Side-chain changes in a nanobody against a Bacillales peptidase S1 domain-containing protein

The nanobody covered a mixed surface on its target, a peptidase S1 domain-containing protein from Bacillales: a helical stretch rich in aliphatic side chains, bordered by strands and loops bearing a tryptophan and several basic residues. All structures and outcomes described here were computed, and none was checked by experiment.

Target sequence: MACAKIKAVRQPDLVLITWTRNPLVAGSPRRITSFRVIGSAQPCRATLVTNGLLITALNCLLDDFKIVYQKKTTSISGYLLLQRFRVQ

Starting nanobody: QVQLVESGGGMVQPGGSLRLSCAASGFTFRKYFMSWVRRAPGKGPEWVSDIVKNDAITWYADSVKGRFTISRDNAKNTLYLQMNSLKPEDTALYYCARIDVSKKKEHPHWGQGTQVTVSS

Predicted structure:
């Protein structure tokens, strides 16, 4: 009887991002107010910059991360939680 | 060259529905965030809705939330706006816009627009 192989299981990578829009300018871009990374955000870590554009970070993260939670806290602010599972 | 061609506008009574389409060509559509913007008579541009490069995240102006739905078909290079429960205040020229994220600032490219008129 062949022995079963044990696979290593890694913790998920998590990125939490809060964002705002300038309330004085309709259609203003959404900017990152804070972020937290648990695990790795690579290769997208460099796009996570306070006061940086949310869409720049999302354009990178969405290649590999999934949105697992999102909420608009006001019409001009909100947060996103992104998750990636890596399998060896 | 980048081309965005809006269609599907028209005249409709209050409470009616329309579906706008935006045909994109000259660029890799699936790599870009897209937007709808409208211009009512005598007013400046008003942002309506955004969609990321897939359909995982959509955003809406408070004035249209719950009535309008943005979507995209990346296989057909087409952006859509489903407009339900239309009001006279929705009367405007509707533009499809590409958001360019390659720079630190957004630089939208615009279509020519499609007219939506809501009147009794």
């Amino acid at each position: 009887m062949a022995c079963a192989k044990i696979k290593a299981v890694r913790q998920p990578d998590l990125v939490l991002i809060t964002w705002t829009r300038n309330p004085l300018v309709a259609g203003s871009p959404r900017r990152i107010t804070s972020f937290r990374v648990i695990g790795s955000a690579q290769p997208c870590r460099a796009t996570l910059v306070t006061n940086g554009l949310l869409i720049t970070a999302l354009n990178c993260l969405l290649d590999d991360f999934k949105i697992v939670y999102q909420k608009k806290t006001t019409s001009i602010s909100g947060y996103l939680l992104l998750q990636r599972f890596r399998v060896q | 060259q980048v081309q965005l061609v809006e269609s599907g506008g028209g005249m409709v009574q209050p409470g009616g529905s329309l579906r706008l389409s935006c045909a994109a060509s000259g660029f890799t559509f699936r790599k870009y965030f897209m937007s709808w913007v409208r211009r009512a008579p005598g007013k400046g541009p008003e942002w309506v809705s955004d969609i990321v490069k897939n359909d995982a995240i959509t955003w809406y102006a408070d004035s249209v939330k719950g009535r309008f739905t943005i979507s995209r078909d990346n296989a057909k290079n087409t952006l859509y706006l489903q407009m339900n429960s239309l009001k006279p205040e929705d009367t405007a020229l509707y533009y499809c816009a590409r958001i360019d994220v390659s720079k630190k600032k957004e630089h939208p490219h615009w279509g020519q627009g499609t007219q939506v008129t809501v009147s009794s």

Residues are numbered sequentially along each chain, without an antibody numbering scheme. Each mutant was built on and compared with the current lead, the best design up to that point, initially the starting nanobody. All mutations were in the binder's three variable loops, CDR1, CDR2 and CDR3.

1. Phe33 to Ile, Ile99 to Leu and Lys104 to Gln were together predicted to destabilize the complex severely. Phe33 in CDR1 had rested against the target's helical Ile55, Leu58 and Asn59, while in CDR3 Ile99 met target Ile55 and Lys104 grazed target Leu53. Reshaping two side chains around Ile55 may have spoiled the fit, but the mutant could not be placed reliably.

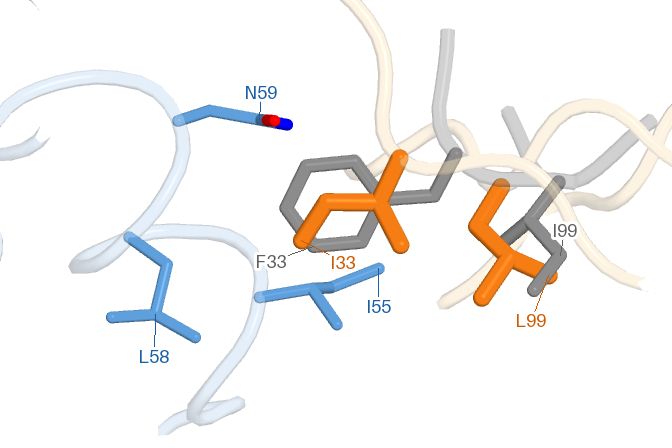
Phe33 to Ile and Ile99 to Leu near target Ile55, Leu58 and Asn59, with old side chains gray, new ones orange and target residues blue. Throughout, dashed lines are the polar contacts of just the one model drawn; some don't hold up in repeat predictions, and the text doesn't count them.

2. With Ile57 to Phe and Lys105 to Asp, predicted binding was reduced. Ile57 in CDR2 had nestled among target Leu58, Ile67 and Leu80, whereas Lys105 in CDR3 only brushed target Leu53. A rigid ring may fit that aliphatic cluster poorly, although the new contacts were uncertain.

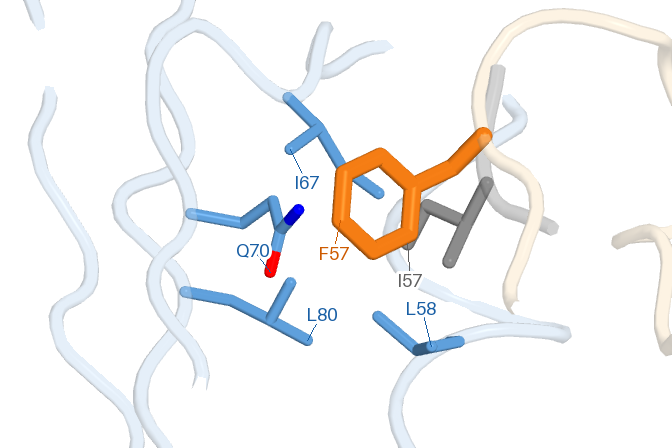
Ile57 to Phe among target Leu58, Ile67, Gln70 and Leu80.

3. Phe33 to Tyr with Lys53 to Val was expected to give a much weaker binder. Lys53 in CDR2 had hydrogen-bonded to target Asn59 and formed a salt bridge with target Asp63. Valine's side chain can do neither, and tyrosine added a hydroxyl near the helix. No trustworthy structure emerged to separate these effects.

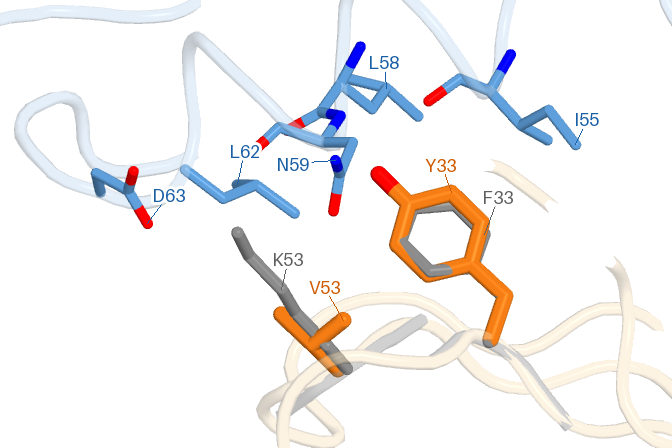
Phe33 to Tyr and Lys53 to Val, overlaid on the lead's pose near target Ile55, Asn59 and Asp63.

4. Lys31 to Gln, Phe33 to Gly and Trp59 to Val sharply reduced predicted binding. Lys31 had scarcely reached the target, but Trp59 in CDR2 had lain against target Trp19, Arg30, Leu54 and Lys72. Removing two aromatic rings probably sacrificed considerable packing, though the resulting arrangement was unresolved.

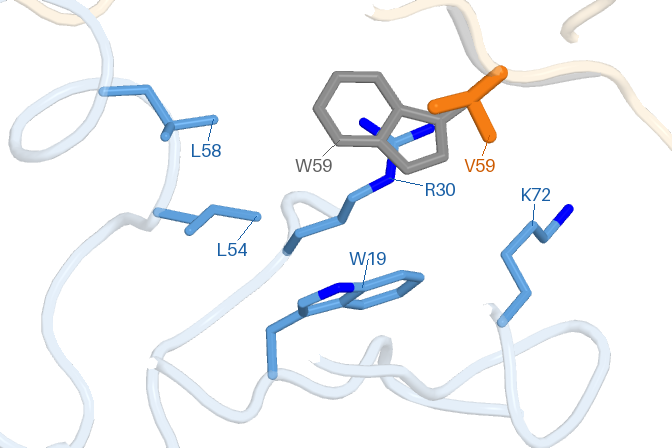
Trp59 to Val, overlaid on the lead's pose near target Trp19, Arg30, Leu54 and Lys72.

5. Asp50 to Ser plus Lys53 to Leu was expected to reduce affinity greatly. Asp50 in CDR2 had paired with target Arg21 and Arg30, and Lys53 with target Asp63. Neutral replacements cannot make these salt bridges, a plausible reason why no dependable binding mode was found.

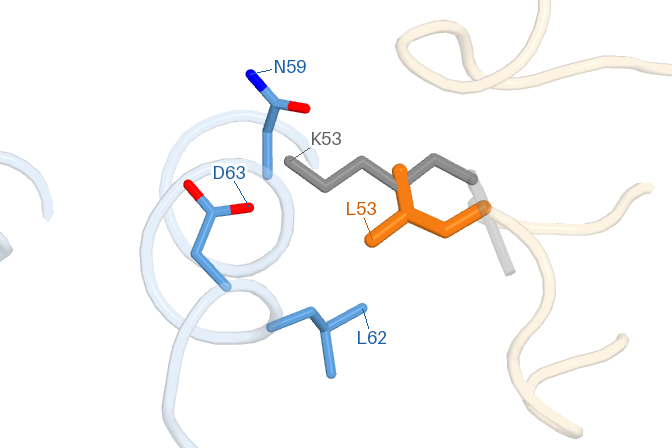
Lys53 to Leu, overlaid on the lead's pose near target Asn59, Leu62 and Asp63.

6. Combining Phe33 to Val, Asp50 to Ser and Ile57 to Val was predicted to destabilize the complex strongly. The binder again lost the charge facing the target's arginines, while two hydrophobic side chains shrank. With the mutant's placement uncertain, any of the three could have contributed.

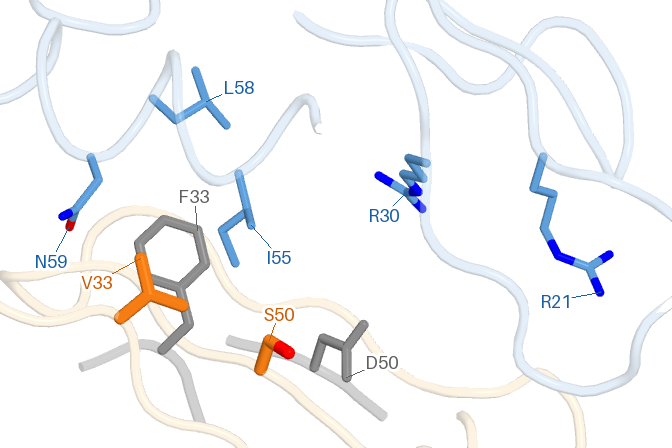
Phe33 to Val and Asp50 to Ser near target Arg21, Arg30, Ile55 and Leu58.

7. After Trp59 to Glu and Lys104 to Ser, predicted binding fell steeply. Glutamate might seem suited to target Arg30 and Lys72, but it cannot replace a broad ring against target Trp19 and Leu54. Since Lys104 had made little contact, losing tryptophan was the likelier cause, though no reliable structure confirmed this.

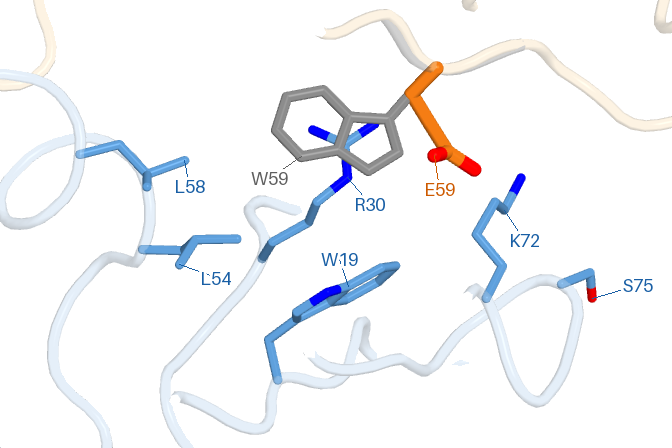
Trp59 to Glu, overlaid on the lead's pose near target Trp19, Arg30, Leu54 and Lys72.

8. The mutant carrying Lys53 to Leu, Val101 to His and Glu106 to Met was expected to be a far weaker binder. In CDR3, Val101 had touched target Ile55, and Glu106 had touched target Pro29 and Ile55. The new geometry was unclear, but crowding by histidine may have compounded the loss of Lys53's salt bridge.

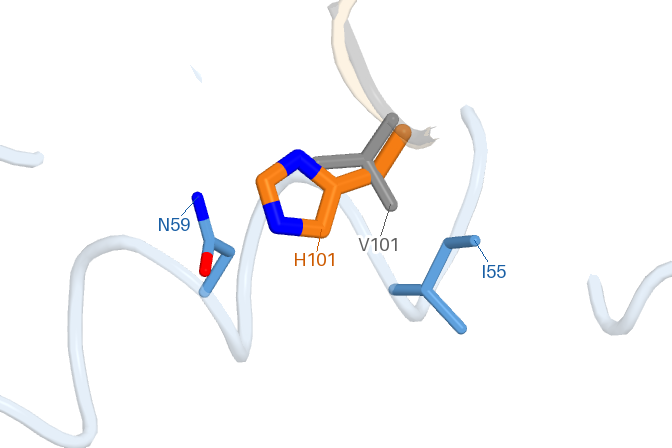
Val101 to His, overlaid on the lead's pose near target Ile55 and Asn59.

9. Asp50 to Glu, Asn54 to Leu and Lys105 to Pro greatly reduced predicted binding. Of the original residues, only Asp50 had made substantial contact. Glutamate's extra length might misplace the charge beside the target's arginines, or proline might distort CDR3; the modelled complex was too uncertain to say.

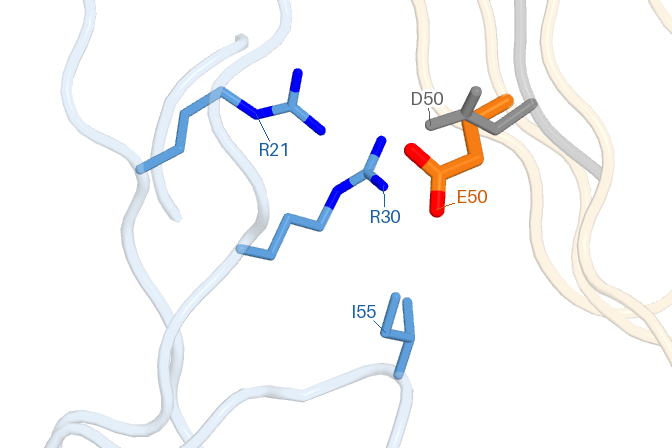
Asp50 to Glu near target Arg21, Arg30 and Ile55.

10. Phe33 to Tyr with Glu106 to Gln was expected to reduce affinity. Both changes were conservative, adding a hydroxyl by the target helix and removing a charge near target Pro29 and Ile55. The mutant had no well-defined placement, so contacts did not explain the decline.

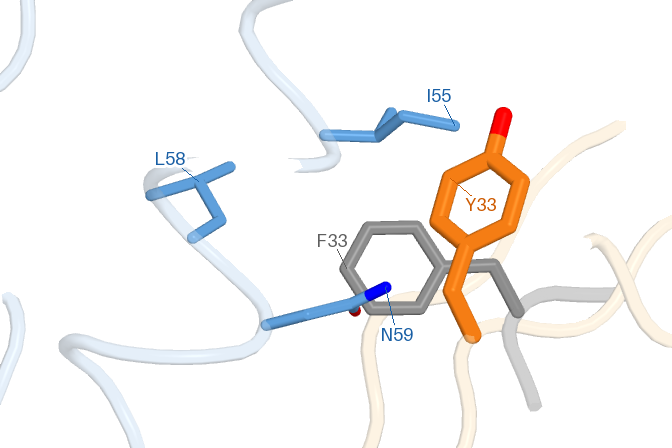
Phe33 to Tyr beside target Ile55, Leu58 and Asn59.

11. Asp50 to Gly, Ile57 to Val and Lys105 to His were predicted to destabilize the complex markedly. Glycine offered no charge to target Arg21 and Arg30, and valine offered less surface to the target's aliphatic cluster. Both losses may have mattered, although the new interface could not be established.

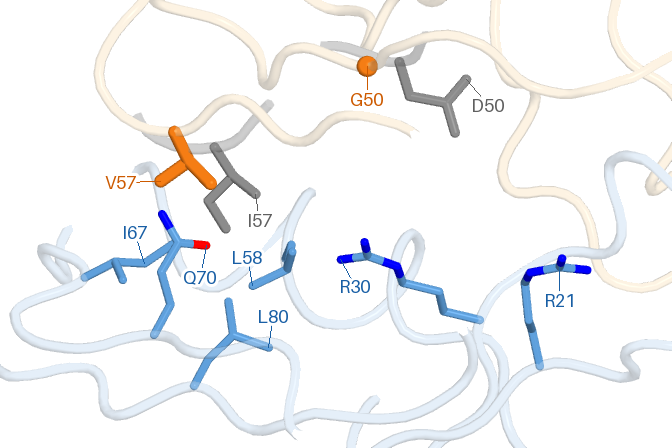
Ile57 to Val and Asp50 to Gly near target Arg21, Arg30, Leu58, Ile67 and Leu80.

12. With Lys53 to Phe and Ala56 to Tyr, predicted binding was much reduced. Ala56 in CDR2 had hydrogen-bonded through its backbone to target Gln70, so a bulky ring there may have lacked room. Phenylalanine also could not pair with target Asp63. No convincing arrangement was obtained.

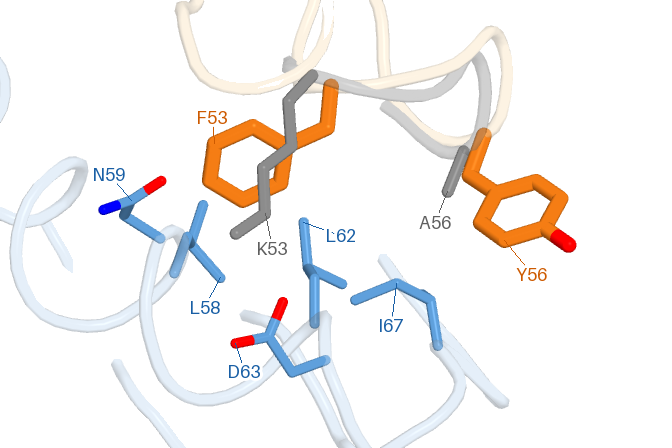
Lys53 to Phe and Ala56 to Tyr, overlaid on the lead's pose near target Asn59, Asp63 and Ile67.

13. Lys104 to Asn with Lys105 to Gln was expected to enhance affinity greatly. Both lysines had merely skimmed target Leu53. Asn104 hydrogen-bonded to the backbone of target Asn51 and Leu53, and through its own backbone to target Arg31. Gln105 made only glancing contacts, but the binder's Val101 and Glu106 gained packing against Leu53. A short amide apparently suited this target loop, and shedding two positive charges near Arg31 may also have helped. This mutant became the current lead.

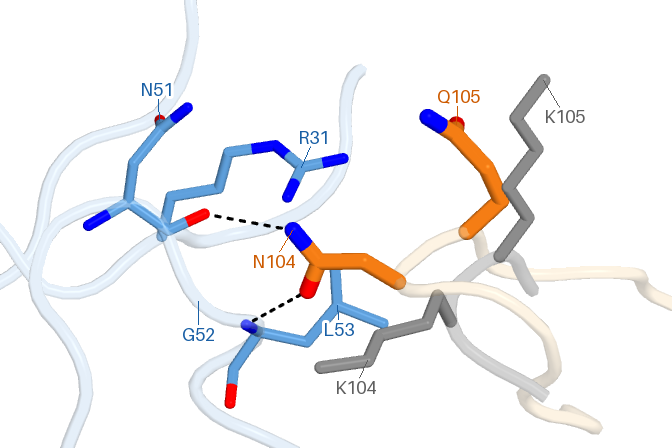
Lys104 to Asn and Lys105 to Gln beside target Arg31, Asn51, Gly52 and Leu53.

14. Phe33 to Ala, Ala56 to Ser and Ser102 to Lys were predicted to stabilize the complex. Ala33 retained only the contact with target Ile55, Ser56 kept the backbone bond to target Gln70, and position 102 still had no steady partner. Elsewhere, the binder's Asn54 reached target Leu62 and Gln105 hydrogen-bonded to target Arg31, while its Ile99 and Val101 left Ile55. The binder may have settled differently, but no single mutation could be credited. All three were carried forward in the current lead.

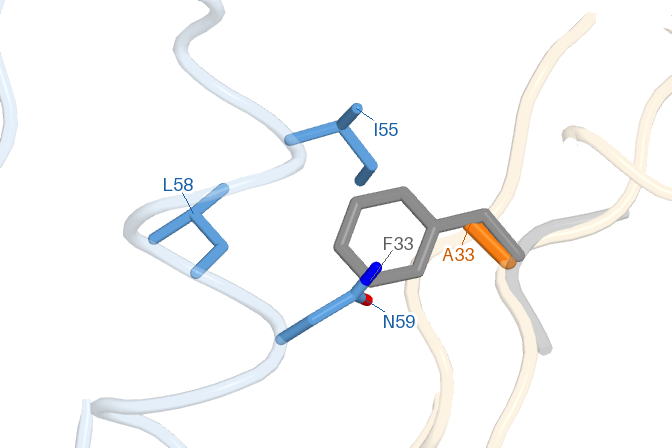
Phe33 to Ala beside target Ile55, Leu58 and Asn59.

15. Gln105 to Pro and Glu106 to Lys were expected to yield a much weaker binder. Proline could not preserve Gln105's hydrogen bond to target Arg31. Glu106 had rested on target Pro29 and Leu53, and reversing its charge near the target's arginines may have caused repulsion, though the mutant's position remained doubtful.

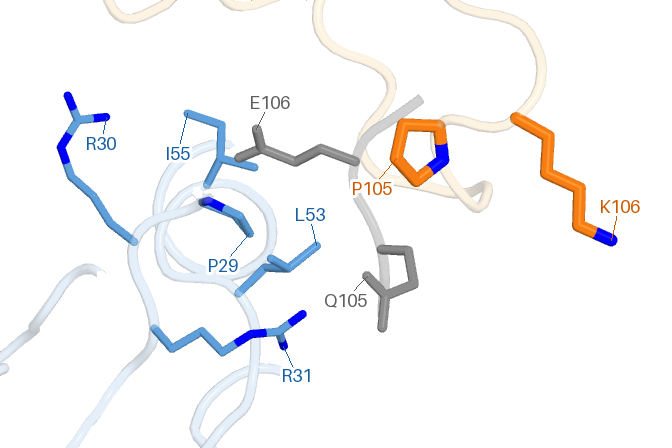
Gln105 to Pro and Glu106 to Lys, overlaid on the lead's pose near target Pro29, Arg30, Arg31 and Leu53.

16. Ala33 to Phe with Trp59 to Asp strongly reduced predicted binding. Phe33 recovered its earlier helix contacts, and Ile99 and Val101 returned to target Ile55, while the binder's Asn54 lost its packing and Gln105 its hydrogen bond. Asp59 formed salt bridges with target Arg21, Arg30 and Lys72, and Asp50 regained one with Arg21. These apparently could not replace tryptophan's packing, perhaps because charged groups must shed water to pair.

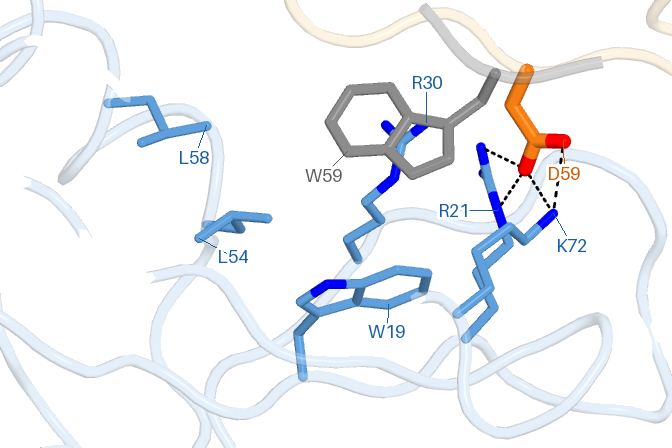
Trp59 to Asp among target Trp19, Arg21, Arg30, Leu54 and Lys72.

17. Ser56 to Thr, Ile57 to Thr and Asn104 to Asp were predicted to destabilize the complex severely. Threonine added polarity where Ile57 had met target Leu58, Ile67, Gln70 and Leu80, and aspartate lacked asparagine's hydrogen-bond donor for the target backbone. Either could have contributed, but the new contacts were undetermined.

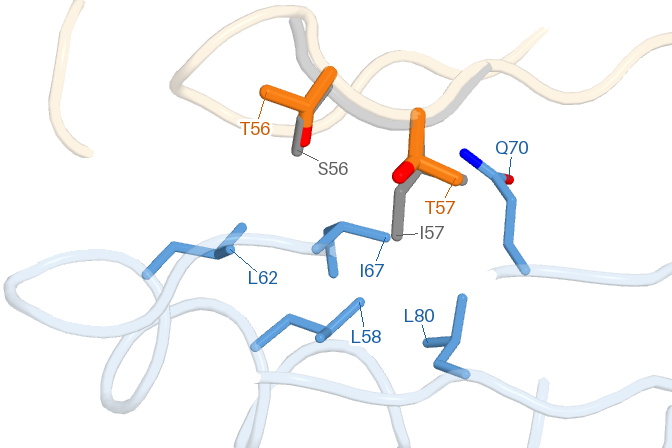
Ile57 to Thr and Ser56 to Thr, overlaid on the lead's pose near target Leu58, Ile67, Gln70 and Leu80.

The best design overall was mutant 14, expected to be a far stronger binder than the starting nanobody. It carried Phe33 to Ala, Ala56 to Ser, Ser102 to Lys, Lys104 to Asn and Lys105 to Gln, and its interface was modelled with confidence.

Final nanobody: QVQLVESGGGMVQPGGSLRLSCAASGFTFRKYAMSWVRRAPGKGPEWVSDIVKNDSITWYADSVKGRFTISRDNAKNTLYLQMNSLKPEDTALYYCARIDVKKNQEHPHWGQGTQVTVSS

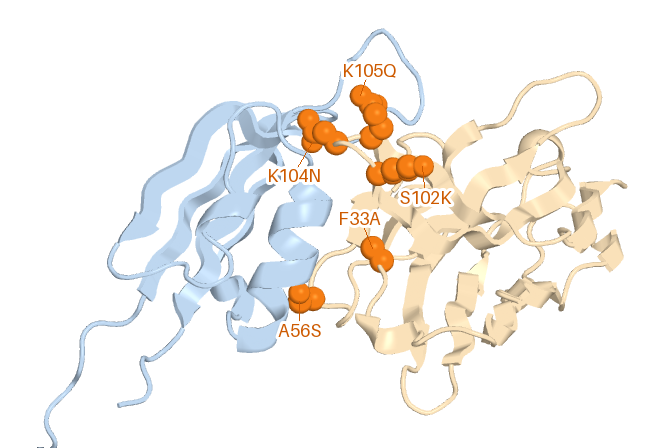
The final complex, with the target pale blue, the binder pale orange and side chains differing from the start as orange spheres.

For this target, the predictions favored an interface carried by CDR2 and supported by CDR3, although mutations always came in groups, so individual preferences remained inferences. In CDR2, they favored tryptophan at 59 against target Trp19 and Leu54, isoleucine at 57 in the aliphatic cluster, aspartate at 50 facing target Arg30, and lysine at 53 facing target Asn59 and Asp63. Position 56 bonded through its backbone and accepted alanine or serine. In CDR3, they favored neutral amides, with Asn104 engaging the target's loop backbone and Gln105 reaching target Arg31. Binder position 33 did not need an aromatic ring, at least once those amides were present.

The predictions disfavored combinations that removed the binder's charges at 50 or 53, changed the size or polarity of Ile57, put proline at 105 or replaced Glu106. They also argued against trading Trp59 for a small or acidic residue, even where that created more salt bridges.